Designing a minibinder for the helical face of a UvrD-like helicase domain

The target is a UvrD-like helicase ATP-binding domain-containing protein, and the site is a patch of helices and loops that mixes two kinds of chemistry. Arginines, lysines and glutamates crowd together, so a binder's charges must meet opposite ones. Between them lie proline, leucine and aromatic side chains, which favor nonpolar contact. A small binder has to satisfy both at once. Every structure and outcome here is computed, not measured: each effect comes from comparing how a structure prediction model scores the interfaces.

Target sequence: MAKQVILAVAGAGKTYHICHSIDPKKKNLILAFTHENINNIQKELCHAFGKVPQCTTISTFDAFVYRELILPYEPSIGEHFSFPKFRSNGICMIDPPRKTFTINGKCLANPKYKPKNQFAHYITPEKQYYCANLSELILHIKKNGSSLIKRLVERIRFFYDNVLIDEFQDFREFDYDLIIKLSQRLENVTLVGDFFQHSVSGTNNSGKPFKKKSTEVSYNDFVDELRSLGFDIDTKTLTKSRRCSNEVCRYVSDKLGIEISSSGINQGSVFWIDKNADDILRNKDIVKLVYNDAAKYRFRAMNWSYSKGATLGAVCVILTKDFENLAKDSFTTTGIPASTINKLYVAMTRSCGNLFLMKHSTFQRLRNYYKK
Starting binder sequence: MYSEEEIKILKTALFEAENNLAEGDEALLKFNFGGETYRIDLSDEKEKKEFIKFAKEILKEAEK

Predicted complex (target, then binder):
């Protein structure tokens, strides 16, 4: 066992692989980005072993960092900022003040912002850690040729034999940097993710590891970077979707340039919707995937980004203007941001049955009849 | 009596005391437990042994 990254495709069974590949007698640490991911891991461990193995710990990354990497070292962290008896009152889920804002295209300094060398950058006046800055805080602590990272690695090695991180593409900036620095010093680490599902949630898709100076990082550049950091890269184990049909996978590959193939477990075809659009919108058995504002429509809908992680039956993806010409042989993704392409990839790969596609222009003819 | 978070803190402190992992020239182990801030001098063998005994007793009771 070594330091590895497993790069998967949508529906390839990342969580299944993680849960069925561990040794239940070892001290396993399984980390994921969301509570929904954690719930799925718990279910799958129960399928694999009859229960969550007693020596296996499952946590969100943020909860792990707070409870196991921050709290045990709290006086040392406080002392770095001249507060040697600091005791926190928990975490704050509200984001810290940004350094600047933009008002009418004008960039203004935020007077509430506190610089990184002040403790107030990392904690609220009520002595709560900003959840968003936990990894930055750890990475900031450096003293006399020794860093907090070294102590944290020794702690992790003592309590855990094996570290696995699911949904690795969801970790950005300081979270990414912290994972890399810890992983480089650990003996048994497995990072599992789908590169093409990065940057699909939230409003901010800038930064490490998926952008460098506003330039998109390619799949190959991402792989090369991880190899240079000492990871073995597995691009072959999780390459077949257990969710999507052969036809859906072929359509995604042909149109989005994202390599995905089907295991053949599920059947389904790709259908373009025009004359029967009203029937599809009224069909309660078909989830409509819209780019935004799903709650504002009188039909069963979900936003493209919020569908991430879901397995749905038949779906109808309602396209945006960027993809108006998706059906044409001449269509390319040239000029479309990676985050936008990845959101459509997520939406098109939710179906375990038929995939219906509706042009932007087709939906616009009907949109006002279905708004609440 | 003690939260899961406090038990984890104490387990970490015990591990660091048993392995002499305190930072810097001071050899001080620093942690918050039970509403108090502790500073244990790991270079003082008597103080270290007393802390280890204290921590083990609490952790044993917490497992009942």

The binder has 64 residues, so any residue numbered above 64 belongs to the target. The binder's first helix, the loop after it and two strands make the contacts.

The first variant combines K11A, E23S and N32L. K11, on the helix, lies against F159; E23, in the loop, rests on R151. N32, on the first strand, hydrogen-bonds to E74 and, through its side chain, to the backbone of F86, while touching P75 and R87. By the model, this variant is far less likely to bind, and the starting design remains the best so far. No reliable pose comes back, so the new contacts are unknown. Leucine cannot form N32's hydrogen bonds, which may contribute.

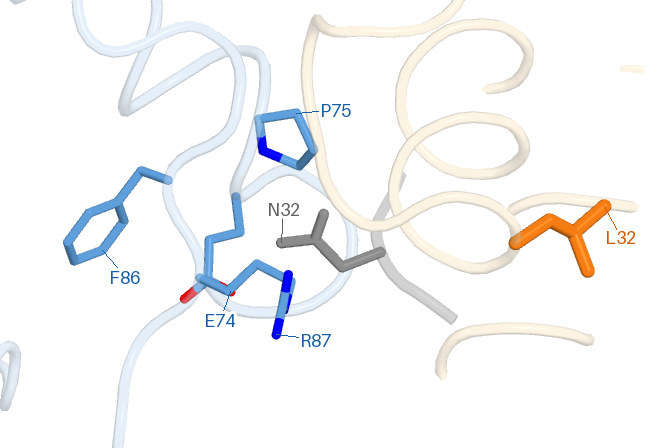
Close-up of N32→L laid onto the earlier design's pose, near E74, P75, F86 and R87, with the old side chain gray, the new one orange and the target blue. Throughout, dashed lines are the polar contacts of just the one model drawn; the discussion ignores those that don't recur across predictions.

The next variant is K11A + E23D + F31I. K11 and E23 start with the same contacts as before, and F31, on the first strand, only grazes P72 and P75. The model rates it far less likely to bind, so nothing is kept. Its placement is too uncertain to read. Alanine is much smaller than lysine and probably leaves F159 less covered.

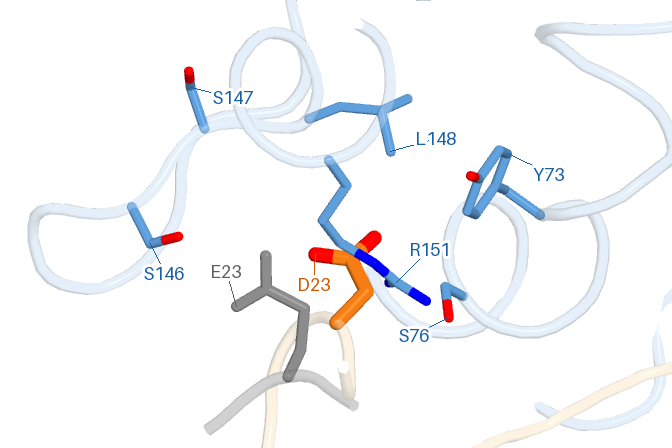
Close-up of E23→D laid onto the earlier design's pose, with target residues including Y73, S146, S147 and R151.

Another variant carries E16L + E23R + F31L. E16, on the helix, hydrogen-bonds to Y73, lies against it, and forms a salt bridge with R151. E23 also touches R151, and F31 has its slight contact with the two prolines. Binding becomes far less likely, by the model, and the best design so far is unchanged. The pose cannot be trusted. One likely problem is charge: the variant removes an acid near R151 and adds an arginine there.

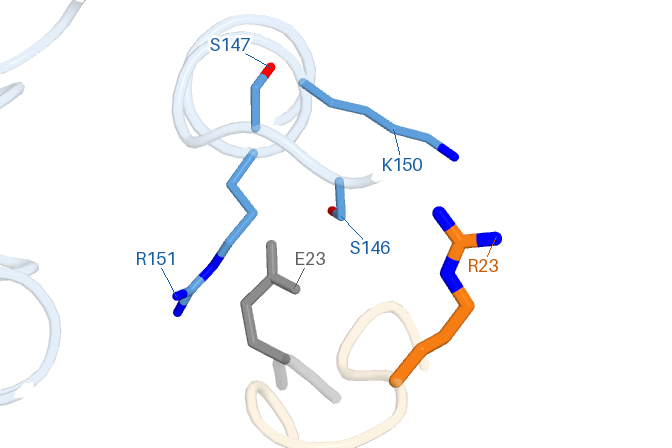
Close-up of E23→R laid onto the earlier design's pose, near S146, S147, K150 and R151.

F15L + E16D comes next. F15, on the helix, packs against E154 and F158; E16 has the Y73 and R151 contacts just described. This variant is less likely to bind, by the model, and is set aside. L15 still meets F158 but not E154, and D16 keeps the salt bridge with R151 but loses Y73. Elsewhere, E5 loses its salt bridge with R67. Both new side chains are smaller, which probably costs contact.

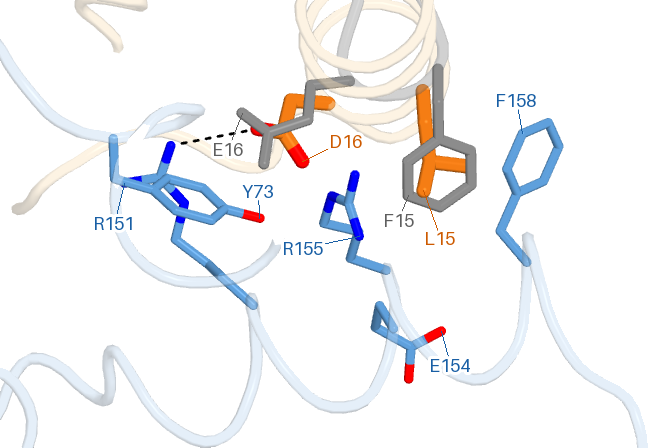
Close-up of F15→L and E16→D, with Y73, R151, E154, R155 and F158.

The following variant joins E16F, F31L and T37S. E16 bonds to Y73 and R151, F31 grazes P72 and P75, and T37, on the second strand, packs on P75 and K85. The model finds it far less likely to bind, leaving the best design so far in place. It gives no dependable pose. Phenylalanine could suit aromatic Y73, but it has no charge to pair with R151, a plausible cost.

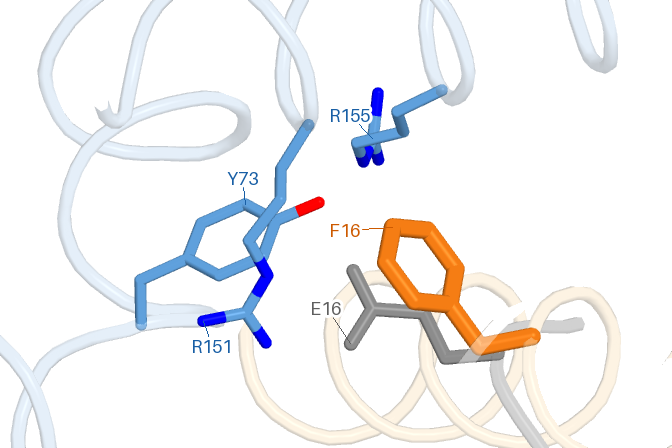
Close-up of E16→F laid onto the earlier design's pose, near Y73, R151 and R155.

K30V + N32E changes two neighbors on the first strand. K30 packs on P75 and forms a salt bridge with E79; N32 holds E74 and the F86 backbone. By the model, the pair is far less likely to bind, and neither change is retained. The interface is not predicted with confidence. Glutamate at 32 would bring a negative charge towards E74, which probably repels it.

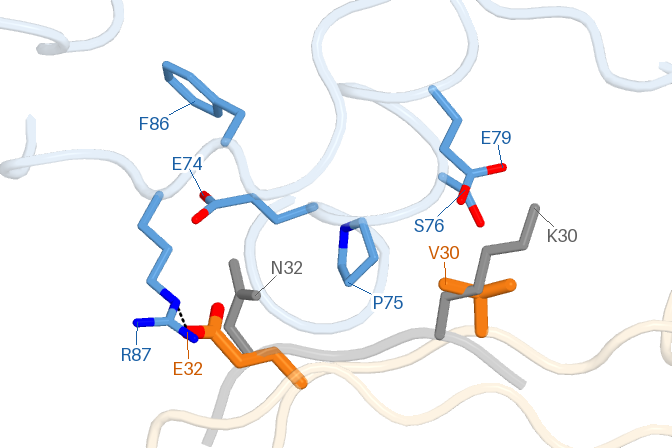
Close-up of K30→V and N32→E, with E74, P75, S76, E79, F86 and R87.

In K8H + I9K + N32Q, two changes fall on the helix. K8 forms a salt bridge with E68 and a hydrogen bond to Y160, though it also sits near the like-charged R155. I9 packs on L71 and P72, and N32 has its usual bonds. Far less likely to bind is the model's verdict, and the best design so far stands. Again no clear pose emerges. Lysine at 9 would set a charge against nonpolar L71 and P72, a probable mismatch.

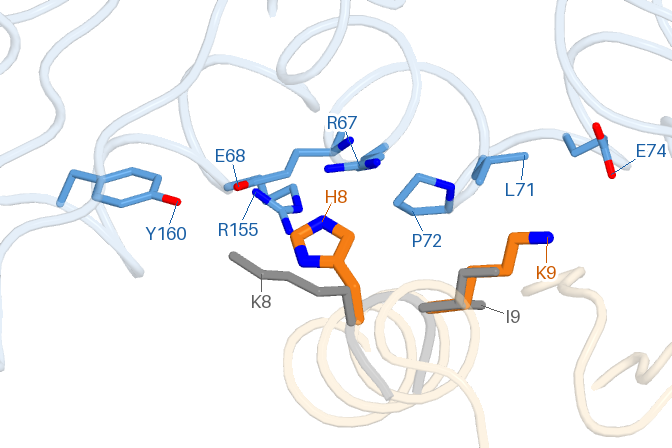
Close-up of K8→H and I9→K laid onto the earlier design's pose, with target residues including R67, E68, L71, P72 and Y160.

E16D + N32F touches both the helix and the first strand. E16 bonds to Y73 and R151; N32 bonds to E74 and the F86 backbone. The variant is far less likely to bind, by the model, and is not carried forward. Its new contacts cannot be read. Phenylalanine has no polar group to replace N32's hydrogen bonds, which may be part of the cause.

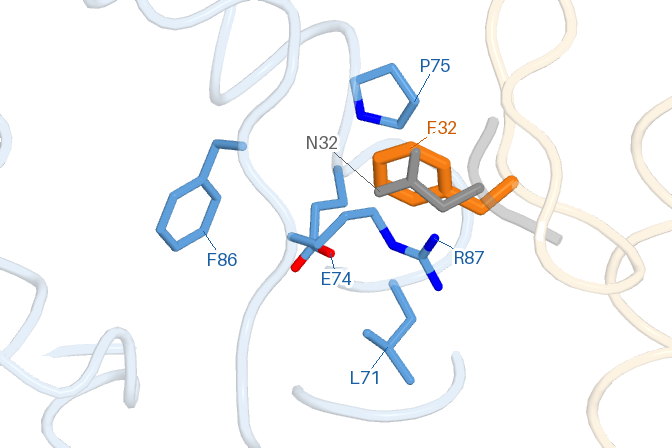
Close-up of N32→F, with L71, E74, P75, F86 and R87.

Now E5Q + K30L. E5, on the helix, forms a salt bridge with R67 and packs on L71; K30 touches P75 and pairs with E79. This variant is more likely to bind, by the model, and both changes enter the best design so far. Q5 hydrogen-bonds to the backbone of R67 and packs on R67 and L71, while L30 packs on P75, S76 and E79. G35 loses its backbone hydrogen bond to R87. Leucine probably suits nonpolar P75, though the pair does not show which change helps.

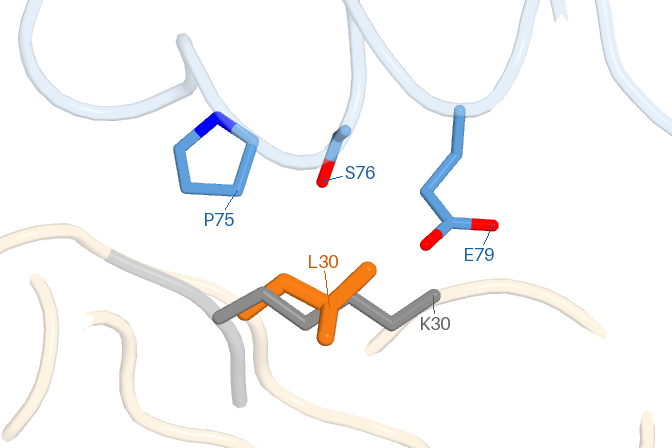
Close-up of K30→L, with P75, S76 and E79.

On that design, F15W + L30Q is tried. F15 packs on E154 and F158; L30 covers P75, S76 and E79. The model sees the variant as about equally likely to bind, so the best design so far stays. W15 keeps both contacts, and Q30 touches P75 and hydrogen-bonds to E79. That bond may offset the lost nonpolar contact.

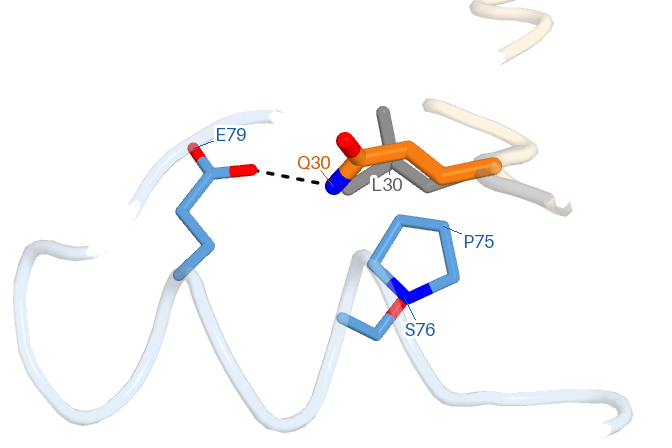
Close-up of L30→Q, with P75, S76 and E79.

E16Q + L30I + N32D follows. E16 still bonds to Y73 and R151, L30 packs on P75, S76 and E79, and N32 bonds to E74 and the F86 backbone. Binding is far less likely, by the model, and all three changes are dropped. No firm pose supports a contact-by-contact reading. As with glutamate, an acid at 32 would probably be repelled by E74.

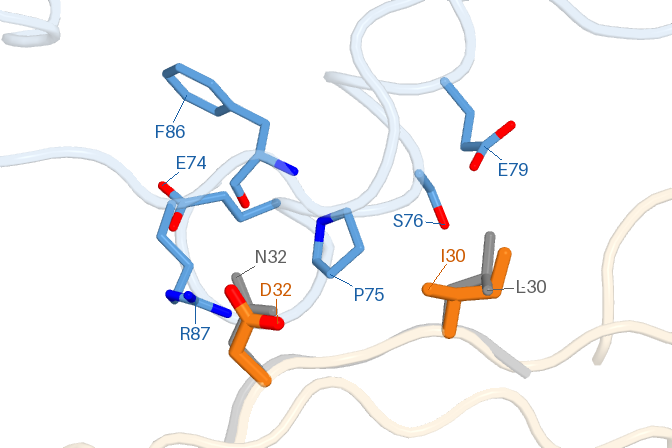
Close-up of L30→I and N32→D laid onto the earlier design's pose, with E74, P75, S76, E79, F86 and R87.

The next variant is K8R + A22I + G34A. K8 now pairs with E68, packs on F159 and hydrogen-bonds to Y160. A22, in the loop, just reaches R151, and G34, between the strands, has no steady contact. By the model, the variant is more likely to bind, and all three changes are kept. R8 retains K8's contacts but sits close to R155, I22 packs on R151, and A34 still touches nothing steadily. E16 gives up Y73 but keeps R151. The larger I22 probably covers R151 better, though no change is tested alone.

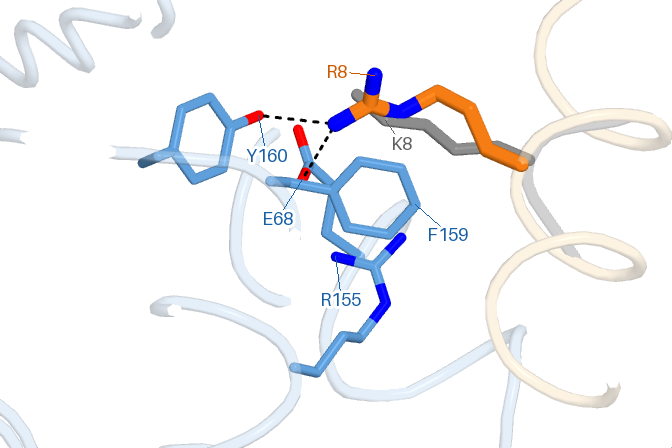
Close-up of K8→R, with E68, R155, F159 and Y160.

L21I + D25N + E26D stays within the loop. L21 packs on E154, D25 barely meets N144, and E26 forms a salt bridge with K143. The model again gives a variant more likely to bind, and the three changes join the best design so far. I21 packs on both R151 and E154, while N25 and D26 have no steady contact. R8 swaps its E68 salt bridge and its F159 and Y160 contacts for packing on R67 and E68. The contacts, some gained and some lost, do not clearly explain the gain.

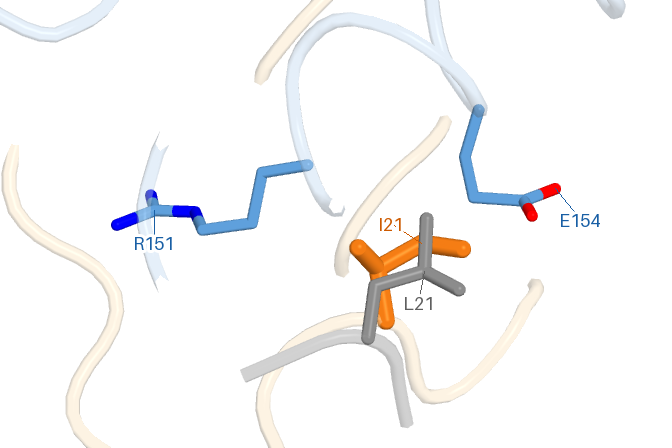
Close-up of L21→I, with R151 and E154.

E16W + I22D changes two residues that meet R151: E16 by a salt bridge, I22 by packing. The variant is far less likely to bind, by the model, and is not adopted. W16 packs on Y73 and R151, but D22 makes no steady contact. R8 regains its E68 salt bridge, and Q5 loses L71. Tryptophan's contact probably does not replace the lost charge pairing.

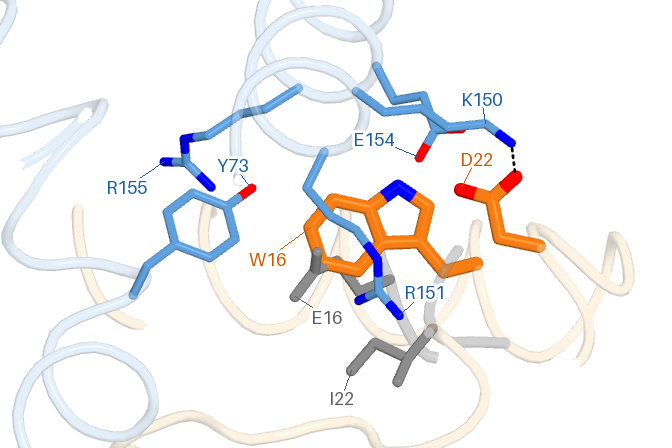
Close-up of E16→W and I22→D, with Y73, K150, R151, E154 and R155.

F15H + E16S + T37D spans helix and strand. F15 packs on E154, R155 and F158, E16 pairs with R151, and T37 touches P75 and K85. The model makes this variant far less likely to bind, and the best design so far holds. The pose shifts: H15 reaches only F158, S16 has no steady contact, and D37 forms a salt bridge with R87. Serine's lack of charge probably leaves R151 unpaired.

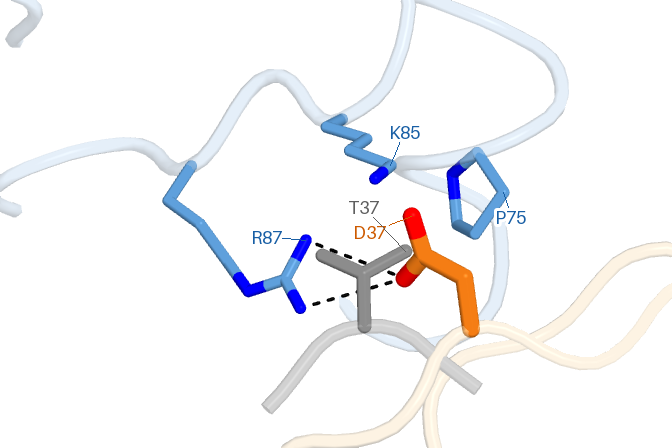
Close-up of T37→D, with P75, K85 and R87.

E16D + G35R comes next. E16 pairs with R151, and G35, in the turn between the strands, makes a backbone hydrogen bond to R87. Such a binder is far less likely to bind, by the model, so neither change is kept. The pose moves, D16 and R35 barely reach their neighbors, and R8 loses its packing. An arginine beside R87 probably adds repulsion.

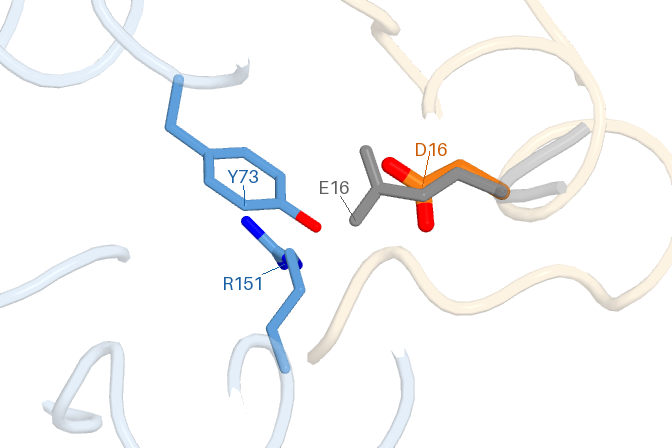
Close-up of E16→D, with Y73 and R151.

F15L + E36K is another variant. F15 packs on E154, R155 and F158; E36, on the second strand, barely touches R87. It is about as likely to bind, by the model, and the best design so far is retained. L15 keeps E154 and F158 but loses R155, and K36 still barely touches R87. Leucine is also nonpolar, which may be enough against F158.

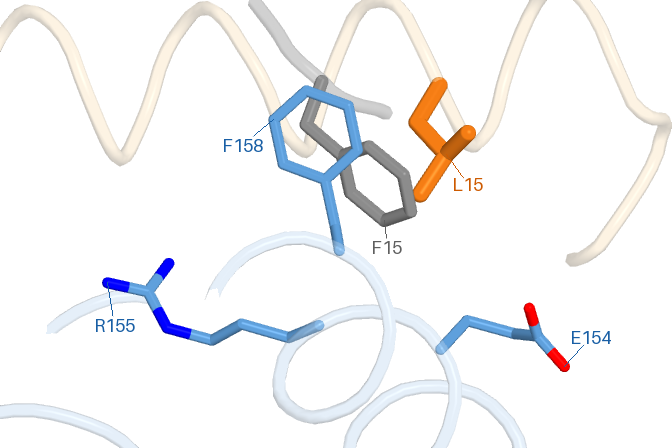
Close-up of F15→L, with E154, R155 and F158.

The best design overall is therefore the one that gained L21I + D25N + E26D, on top of E5Q + K30L and K8R + A22I + G34A. By the model, it is far more likely to bind than the starting design.

Final binder sequence: MYSEQEIRILKTALFEAENNIIEGNDALLLFNFAGETYRIDLSDEKEKKEFIKFAKEILKEAEK

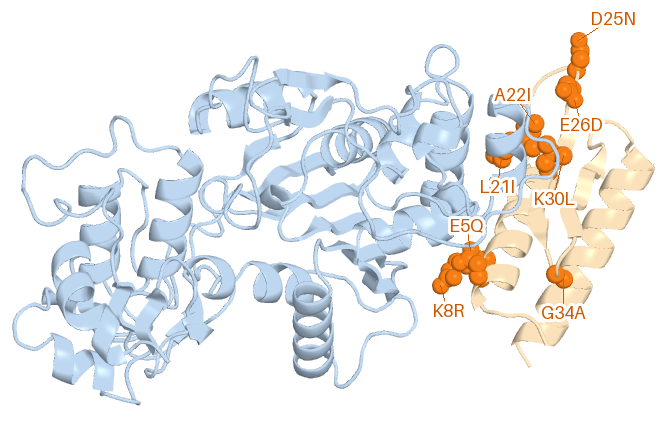
The whole final complex, with the target pale blue, the binder pale orange and the side chains that differ from the start shown as orange spheres.

What does this target want? The predictions favor an acid at 16, long enough to pair with R151: every replacement tried there, aspartate included, came in a variant that lost ground. They favor asparagine at 32, bonded to E74 and the F86 backbone; nonpolar, acidic and longer amide replacements all sat in variants that fell far behind. Since other changes always came along, neither position is proven alone.

Position 15 seems to want a sizeable nonpolar side chain against F158, with some freedom among phenylalanine, tryptophan and leucine. Position 30 accepts leucine or glutamine over P75 and E79. Isoleucine at 21 and 22 and arginine at 8 belong to the favored design, as does glutamine at 5, but their separate shares are unknown. I9 against L71 and P72, K11 against F159, and T37 against P75 and K85 are best left alone, on thinner evidence. The changes to avoid first are acids facing E74, added positive charge near R151 or R87, and the loss of the acid that meets R151.